# Fitting a helical minibinder to a HAD-IIIA family hydrolase

The target is a HAD-IIIA family hydrolase from Bacteroidales.

Target sequence: MMDESVEKNKKAQLPQNKKQKIKLLLSDIDGVMTDGGMYYSEFGDEMKKFHTRDGMGLKILQSKGIKVGIITSEDNKIAEMRYNKLQLDYLYKGRKNGGKLAAALEICEKEGISLQETAYIGDDVNCYELLCSVGLAACPADAMELIKSVPGIVQMKAKGGEGCVREFVEYILKNYC

Starting sequence of the 75-residue minibinder: GPLTPREERERRLRAIADVMDRDPKAGQRALEEELRAEPDAVDAFAQFQFVAHDLGLEGLRALGGAAYARVLKEQ

The two are predicted to dock like this:
Amino acid sequence: MMDESVEKNKKAQLPQNKKQKIKLLLSDIDGVMTDGGMYYSEFGDEMKKFHTRDGMGLKILQSKGIKVGIITSEDNKIAEMRYNKLQLDYLYKGRKNGGKLAAALEICEKEGISLQETAYIGDDVNCYELLCSVGLAACPADAMELIKSVPGIVQMKAKGGEGCVREFVEYILKNYC
Amino acid sequence: GPLTPREERERRLRAIADVMDRDPKAGQRALEEELRAEPDAVDAFAQFQFVAHDLGLEGLRALGGAAYARVLKEQ
């Protein structure tokens, strides 16, 4: 009782952003790495714009031993191209029972870590359950209001596609490494 | 006055959080049972995550997420 009470109080009083060690960063593509827009051509091309500072930020995290992954509900080649160009550690595409939360748990199992050691940045309703469950949640400045209401979420100053992933990388490096 | 259904669920979820803090597996099983009984499981899940945050038990949110994922997989 006494020992459990002391341990409980110490745990409850610790600042989450200073004691957690982040070992995995997961990020959405649309509305996070991009502004959510899609460019179409009359020849059937589909294009998205990615921010170069986000890309460098992800490489910096990997150089610190933090694993980096993309989680997207879309099954398209653009996600594969970004994953391959940056040599990221994980890519999850498509739909799965339990959605992005289930995908994140699968990655955590492979790495031998927990969601408490996972950072995630997302912007839309299908991100909600995972954002609620990770140890460090963030959203871009233009995320939906529901997402901004996630307990303890860190709101970036940059919008999706405007460097918010790089901003979150710098936040992680400052507070969780 | 009497508690609303949502207030009664909050009380149950606070008790579950207390159990989970002492015994993670028992607490996760209790949460799973609560979520299986709920017509709106995502709302009950969100309420649990808010309860864990409100109590300062941030580490329970990951365990709650795992419990919720197991319930969804069963369906």
């Amino acid at each position: 009782m006494m020992d459990e009470s002391v341990e409980k109080n110490k745990k409850a009083q610790l600042p989450q952003n200073k004691k957690q060690k982040i070992k995995l960063l997961l990020s959405d593509i649309d509305g996070v790495m991009t502004d959510g827009g899609m460019y179409y051509s009359e020849f059937g091309d589909e294009m998205k714009k990615f921010h170069t500072r986000d890309g460098m930020g992800l490489k910096i995290l990997q150089s610190k031993g933090i694993k980096v992954g993309i989680i997207t509900s879309e099954d398209n080649k653009i996600a594969e191209m970004r994953y391959n160009k940056l040599q990221l550690d994980y890519l999850y595409k498509g739909r799965k029972n339990g959605g992005k939360l289930a995908a994140a748990l699968e990655i955590c199992e492979k790495e031998g870590i927990s969601l408490q050691e996972t950072a995630y940045i997302g912007d839309d309703v299908n991100c909600y359950e995972l954002l609620c469950s990770v140890g460090l949640a963030a959203c871009p400045a233009d995320a939906m209001e529901l997402i901004k209401s996630v307990p303890g979420i860190v709101q970036m100053k940059a919008k999706g596609g405007e460097g918010c992933v790089r901003e979150f990388v710098e936040y992680i490096l400052k507070n969780y490494c | 006055g009497p508690l609303t259904p949502r207030e009664e669920r909050e009380r149950r979820l606070r008790a579950i959080a207390d159990v989970m803090d002492r015994d993670p597996k028992a607490g996760q099983r209790a949460l799973e049972e609560e979520l299986r009984a709920e017509p709106d499981a995502v709302d009950a899940f969100a309420q649990f995550q808010f309860v864990a945050h409100d109590l300062g038990l941030e580490g329970l949110r990951a365990l709650g997420g795992a419990a919720y994922a197991r319930v969804l997989k069963e369906q």

The site on the target combines helix residues (Leu101, Leu105, Tyr128, Glu129, Cys132, Ser133 and Ser149) with loop residues (Gly98, Leu115, Gln116, Val134, Pro151 and Gly152). The binder meets it with helices 3 and 4. All structures and outcomes here come from computation, not experiment.

Each variant is made from the current lead, initially the starting design, and compared with it. Edits carry forward only when a variant becomes the current lead.

## Helices 3 and 4 across the site

The first variant has glutamine in place of His53, on binder helix 3, and comes out far behind in the prediction. The histidine rests against the target's Pro151, whereas the glutamine variant cannot be placed reliably on the target. A flat ring suits the face of a proline, and a flexible amide is probably a poor substitute.

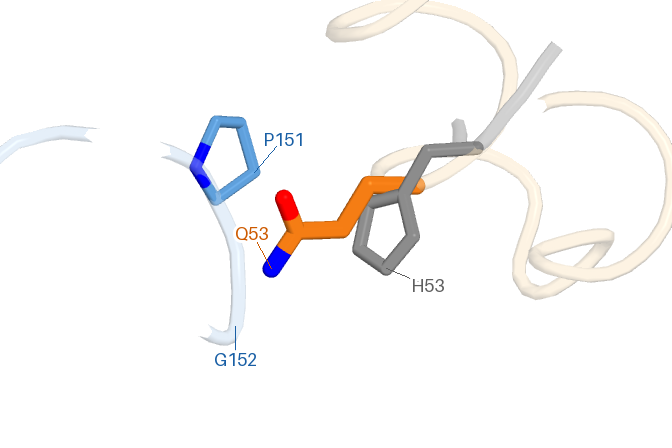
Glutamine (orange) in place of binder His53 (gray), with target Pro151 and Gly152 (blue). Each close-up shows one of several predicted models, with close polar atoms joined by dashes; a bond that most other predictions lack is treated as absent in the text.

On helix 4, leucine in place of Ala62 together with serine in place of Ala69 is computed to be strongly unfavorable. In the current lead, Ala62 sits against target Leu115 and Gln116, and Ala69 against target Leu101. The variant yields no dependable complex. Leucine may crowd a close fit, or serine may bring an unwelcome hydroxyl to a nonpolar contact, but the two effects cannot be separated.

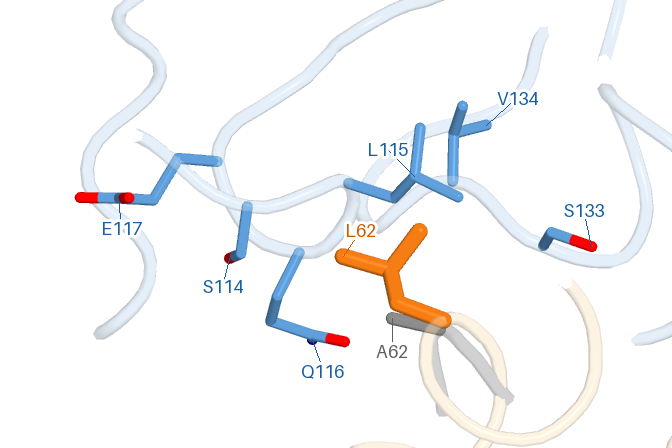
Leucine in place of binder Ala62, overlaid on the current lead's pose, with target Leu115, Gln116 and Ser133.

With glycine in place of Val42 and glutamate in place of His53, both on helix 3, the design is predicted to bind much worse. Val42 only grazes target Glu129, while His53 covers target Pro151; after the edits, the binder's position is uncertain. Loss of the histidine ring could again be enough, although glycine can also loosen a helix.

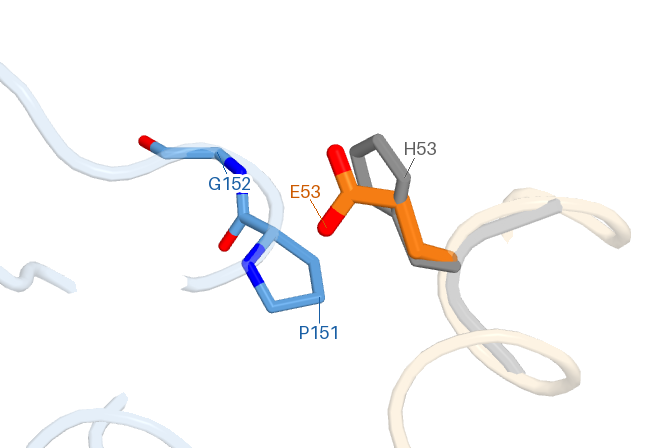
Glutamate in place of binder His53, overlaid on the current lead's pose, with target Pro151 and Gly152.

Valine in place of Ala66, on helix 4, comes out ahead in the prediction, and this variant becomes the current lead. Both side chains make only glancing contact with target Leu105, so the contacts do not explain the gain. A little more nonpolar surface near that leucine may help.

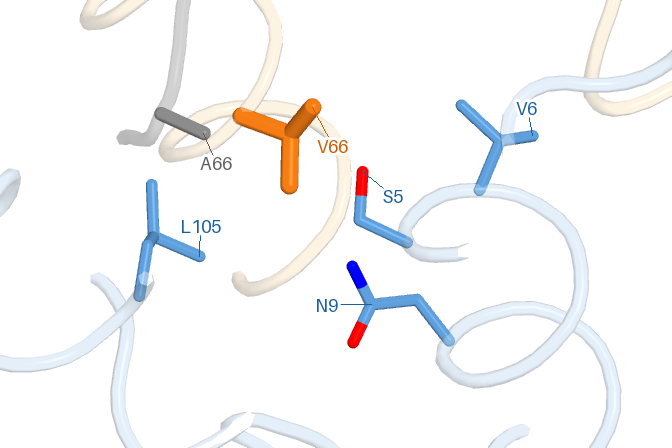
Valine in place of binder Ala66, with target Ser5, Val6, Asn9 and Leu105.

The next variant combines glutamine in place of Pro24, on helix 2, with valine in place of Ala46, on helix 3. It is predicted to bind far worse. Pro24 has no lasting contact with the target, but Ala46 lies against target Tyr128, and the edited binder finds no convincing placement. Branched valine may be too bulky beside that ring, though the proline edit could also contribute.

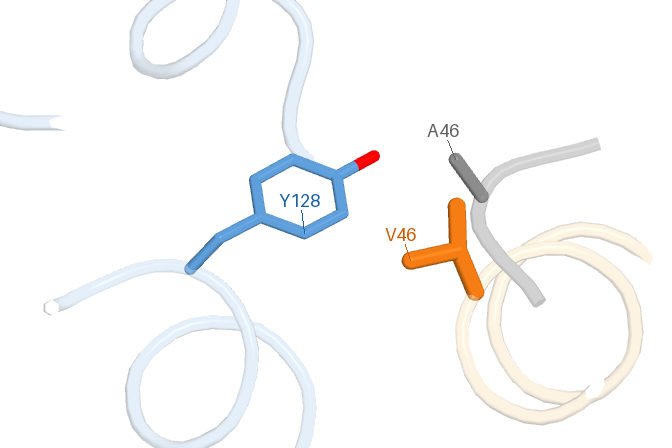
Valine in place of binder Ala46, with target Tyr128.

## Helix 4 and the target backbone around Cys132

Lysine in place of Arg22, on helix 1, and glutamate in place of Gly59, on helix 4, are together computed to be favorable. Both join Val66 in the current lead. Position 22 engages the target in neither form. The backbone of Gly59 hydrogen-bonds to target Gln116, whereas Glu59 merely brushes that residue. Meanwhile binder Arg61, already bonded to the backbone of target Cys132, gains a hydrogen bond to that of Val134. Glutamate favors a helix more than glycine does and may steady this segment, but neither edit is tested alone.

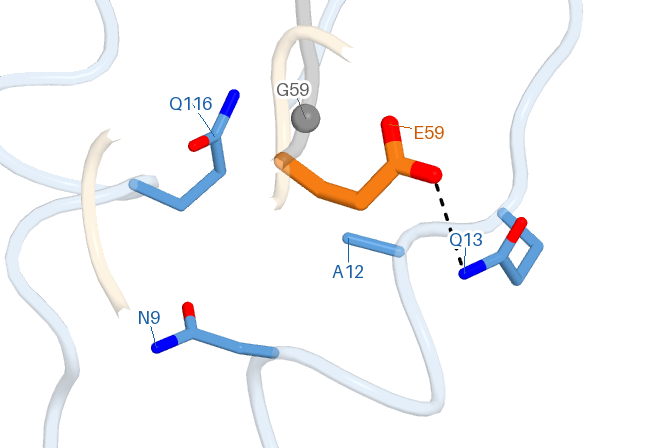
Glutamate in place of binder Gly59, with target Asn9, Ala12, Gln13 and Gln116.

A variant with leucine in place of Arg61 and phenylalanine in place of Tyr68 falls far behind in the prediction. Leucine's side chain cannot make arginine's hydrogen bonds to the target backbone, and phenylalanine removes the hydroxyl from a helix 4 ring that lies against target Glu129. Either loss might explain why no trustworthy complex emerges.

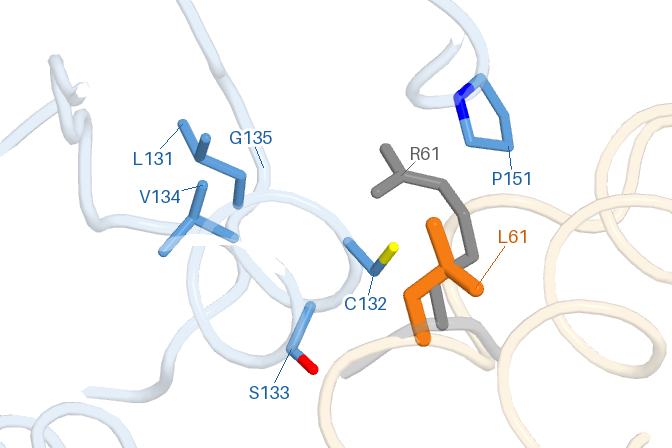
Leucine in place of binder Arg61, overlaid on the current lead's pose, with target Cys132 and Val134.

Methionine in place of Arg61, paired with proline in place of Arg70, is predicted to bind much worse. The binding geometry becomes uncertain. Methionine keeps much of arginine's length but offers no hydrogen-bond donor to target Cys132 or Val134. Arg70 has no regular partner on the target, yet a proline there could disrupt helix 4.

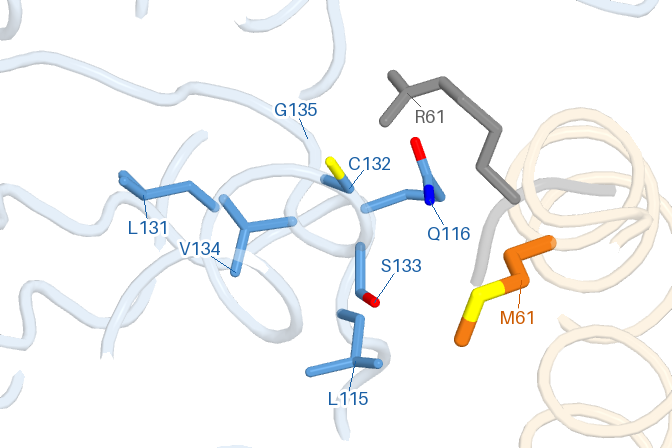
Methionine in place of binder Arg61, with target Leu115, Gln116, Cys132 and Val134.

Glutamine in place of Arg61 with aspartate in place of Leu72 is computed to be highly unfavorable. No reliable placement remains. Glutamine can donate hydrogen bonds, but it is neutral and may fall short of the target backbone that arginine reaches. Leu72, farther along helix 4, only skims target Gly98, and putting a charge at that nonpolar position may carry its own cost.

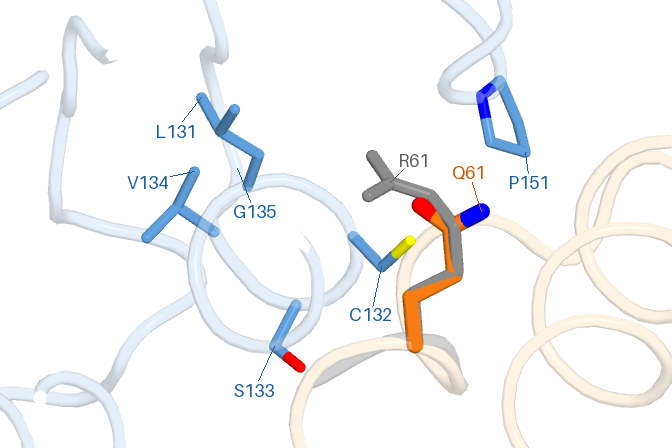
Glutamine in place of binder Arg61, overlaid on the current lead's pose, with target Cys132, Ser133 and Val134.

## Helix 4 between Leu105 and Val134

With asparagine in place of Val66, the binder comes out far behind in the prediction. Asparagine retains the light contact with target Leu105 and adds another with Leu115, so lost contact is not the explanation. More plausibly, a polar amide is poorly accommodated beside leucine side chains, which offer it no hydrogen bonds.

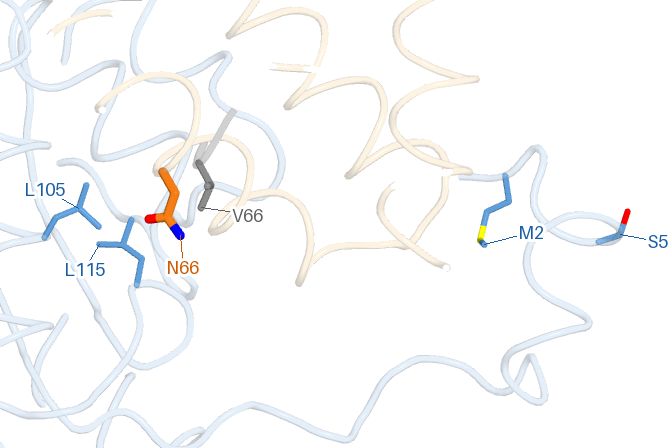
Asparagine in place of binder Val66, with target Met2, Ser5, Leu105 and Leu115.

Valine in place of Arg61, as a single edit, is predicted to bind far worse. This short nonpolar side chain cannot bond to the backbone of target Cys132 or Val134, and the model no longer settles on a complex. Here the penalty belongs to position 61 alone, which suggests that losing arginine also contributes in the earlier pairs.

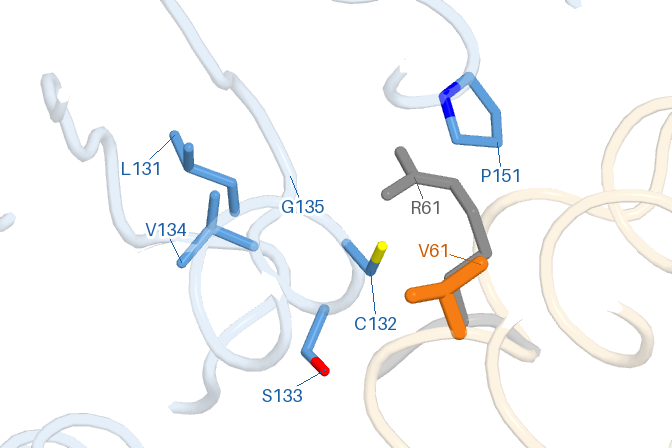
Valine in place of binder Arg61, overlaid on the current lead's pose, with target Cys132, Val134 and Pro151.

Combining alanine in place of Arg61 with phenylalanine in place of Val66 is computed to be very unfavorable. Alanine removes the side chain that bonds to the target backbone, while phenylalanine brings a large ring to where valine just reaches target Leu105. The resulting placement is unreliable. Since the edit at 61 could account for this, the variant says little about how much bulk position 66 accepts.

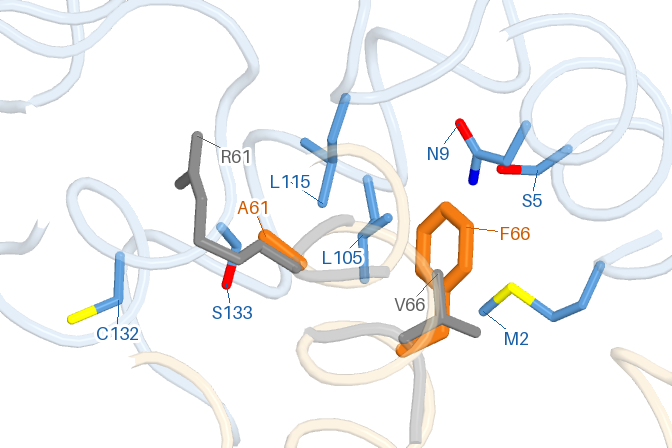
Alanine in place of binder Arg61 and phenylalanine in place of Val66, overlaid on the current lead's pose, with target Leu105, Leu115 and Cys132.

## The surface from Tyr128 to Pro151

A variant carrying leucine in place of Val42 and lysine in place of Arg61 is predicted to bind better, and becomes the current lead. Where valine only grazes target Glu129, the longer leucine rests against both Tyr128 and Glu129. The binder shifts, and lysine trades arginine's hydrogen bonds for light contacts with target Cys132, Ser133, Val134 and Pro151.

Those hydrogen bonds are therefore dispensable in this setting. Leucine's added packing may compensate for them, and lysine may preserve something useful as another long, positively charged side chain. The gain can be assigned only to the pair.

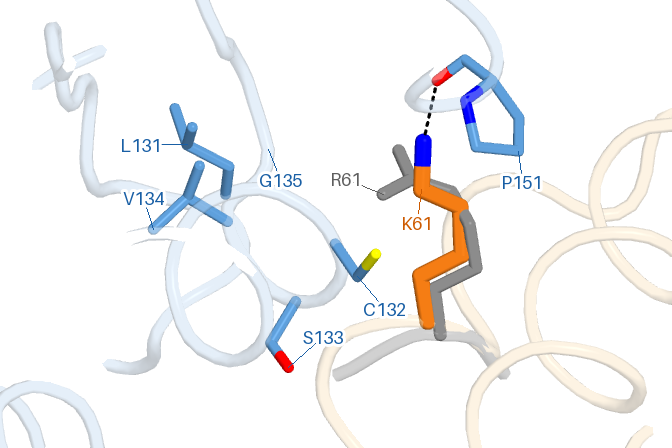
Lysine in place of binder Arg61, with target Cys132, Ser133, Val134 and Pro151.

Histidine in place of both Lys61 and Leu72 puts the design far behind in the prediction. The binder shifts again. His61 stays in light contact with target Cys132 and Ser133 but loses Val134 and Pro151, and His72 loses leucine's faint contact with target Gly98. Histidine, shorter than lysine and mostly neutral, may suit position 61 poorly, although either edit could be responsible.

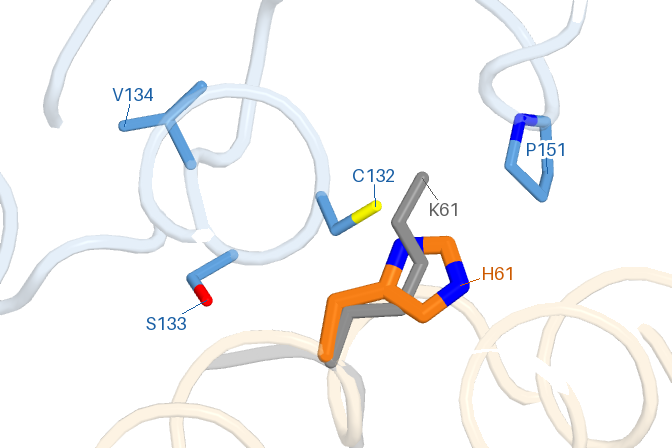
Histidine in place of binder Lys61, with target Cys132, Ser133, Val134 and Pro151.

## The target helix bearing Leu101 and Leu105

Valine in place of Ala69 is computed to be strongly unfavorable. Alanine sits against target Leu101, and valine extends this contact to Ala102 and Leu105. Two turns back along helix 4, however, binder Ala62 loses its packing against target Leu115 and Gln116. The larger side chain probably acts as a wedge, gaining local contact at the expense of the fit along the helix.

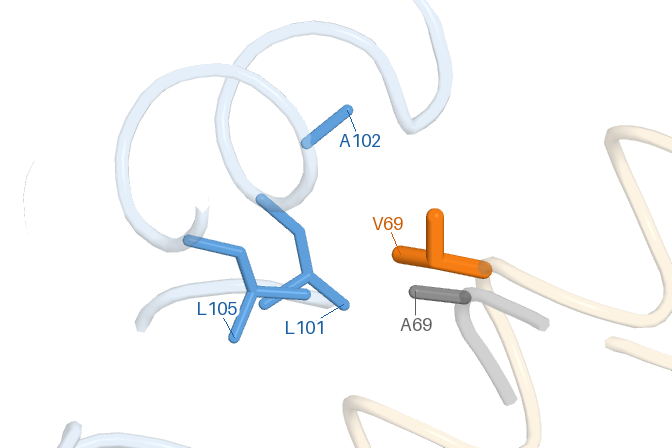
Valine in place of binder Ala69, with target Leu101, Ala102 and Leu105.

With lysine in place of Arg29, on helix 2, and alanine in place of Val66, the design is predicted to bind much worse. Neither residue at 29 holds a contact with the target, and both at 66 just brush target Leu105, so the contacts leave the drop unexplained. Its direction agrees with valine's earlier advantage over alanine, though the edit at 29 may add to its size.

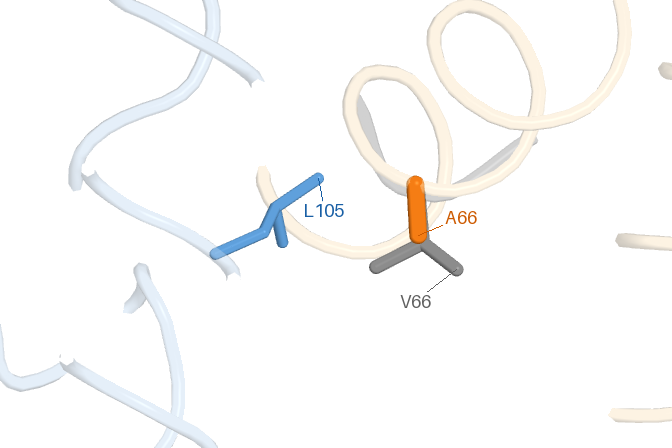
Alanine in place of binder Val66, with target Leu105.

## The whole interface

The best design overall is the current lead, which differs from the start by Lys22, Leu42, Glu59, Lys61 and Val66. It comes out far ahead of the starting design in the prediction, and its interface is modelled with confidence.

Final sequence: GPLTPREERERRLRAIADVMDKDPKAGQRALEEELRAEPDALDAFAQFQFVAHDLGLEELKALGGVAYARVLKEQ

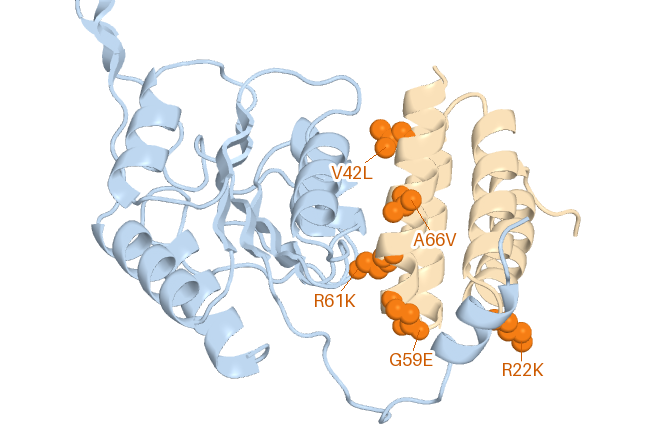
The whole final complex, with the target pale blue, the binder pale orange and side chains that differ from the start as orange spheres.

On binder helix 3, the predictions favor broad packing: Leu42 against target Tyr128 and Glu129, a small Ala46 against Tyr128, and the His53 ring against Pro151. Three residues that no variant edits complete this face. Binder Phe45 meets target Glu129 and Cys132, Phe50 meets Pro151, and Gln49 both lies against Cys132 and hydrogen-bonds to its backbone.

On binder helix 4, they favor small side chains where the fit is close. Ala69 meets target Leu101, while Ala62 meets target Leu115 and Gln116 and shares a backbone hydrogen bond with Ser133. Binder Tyr68 adds a ring against target Glu129. Position 66 fares best with modest, nonpolar valine, and position 61 with a long, positive side chain: arginine, or lysine alongside Leu42.

The clearest things to avoid, each computed to be unfavorable on its own, are an amide at binder position 53 or 66, a short nonpolar residue at 61, and added bulk at 69. The predictions also discourage enlarging Ala46 or Ala62 and introducing glycine or proline into the binding helices, though that evidence comes only from paired edits.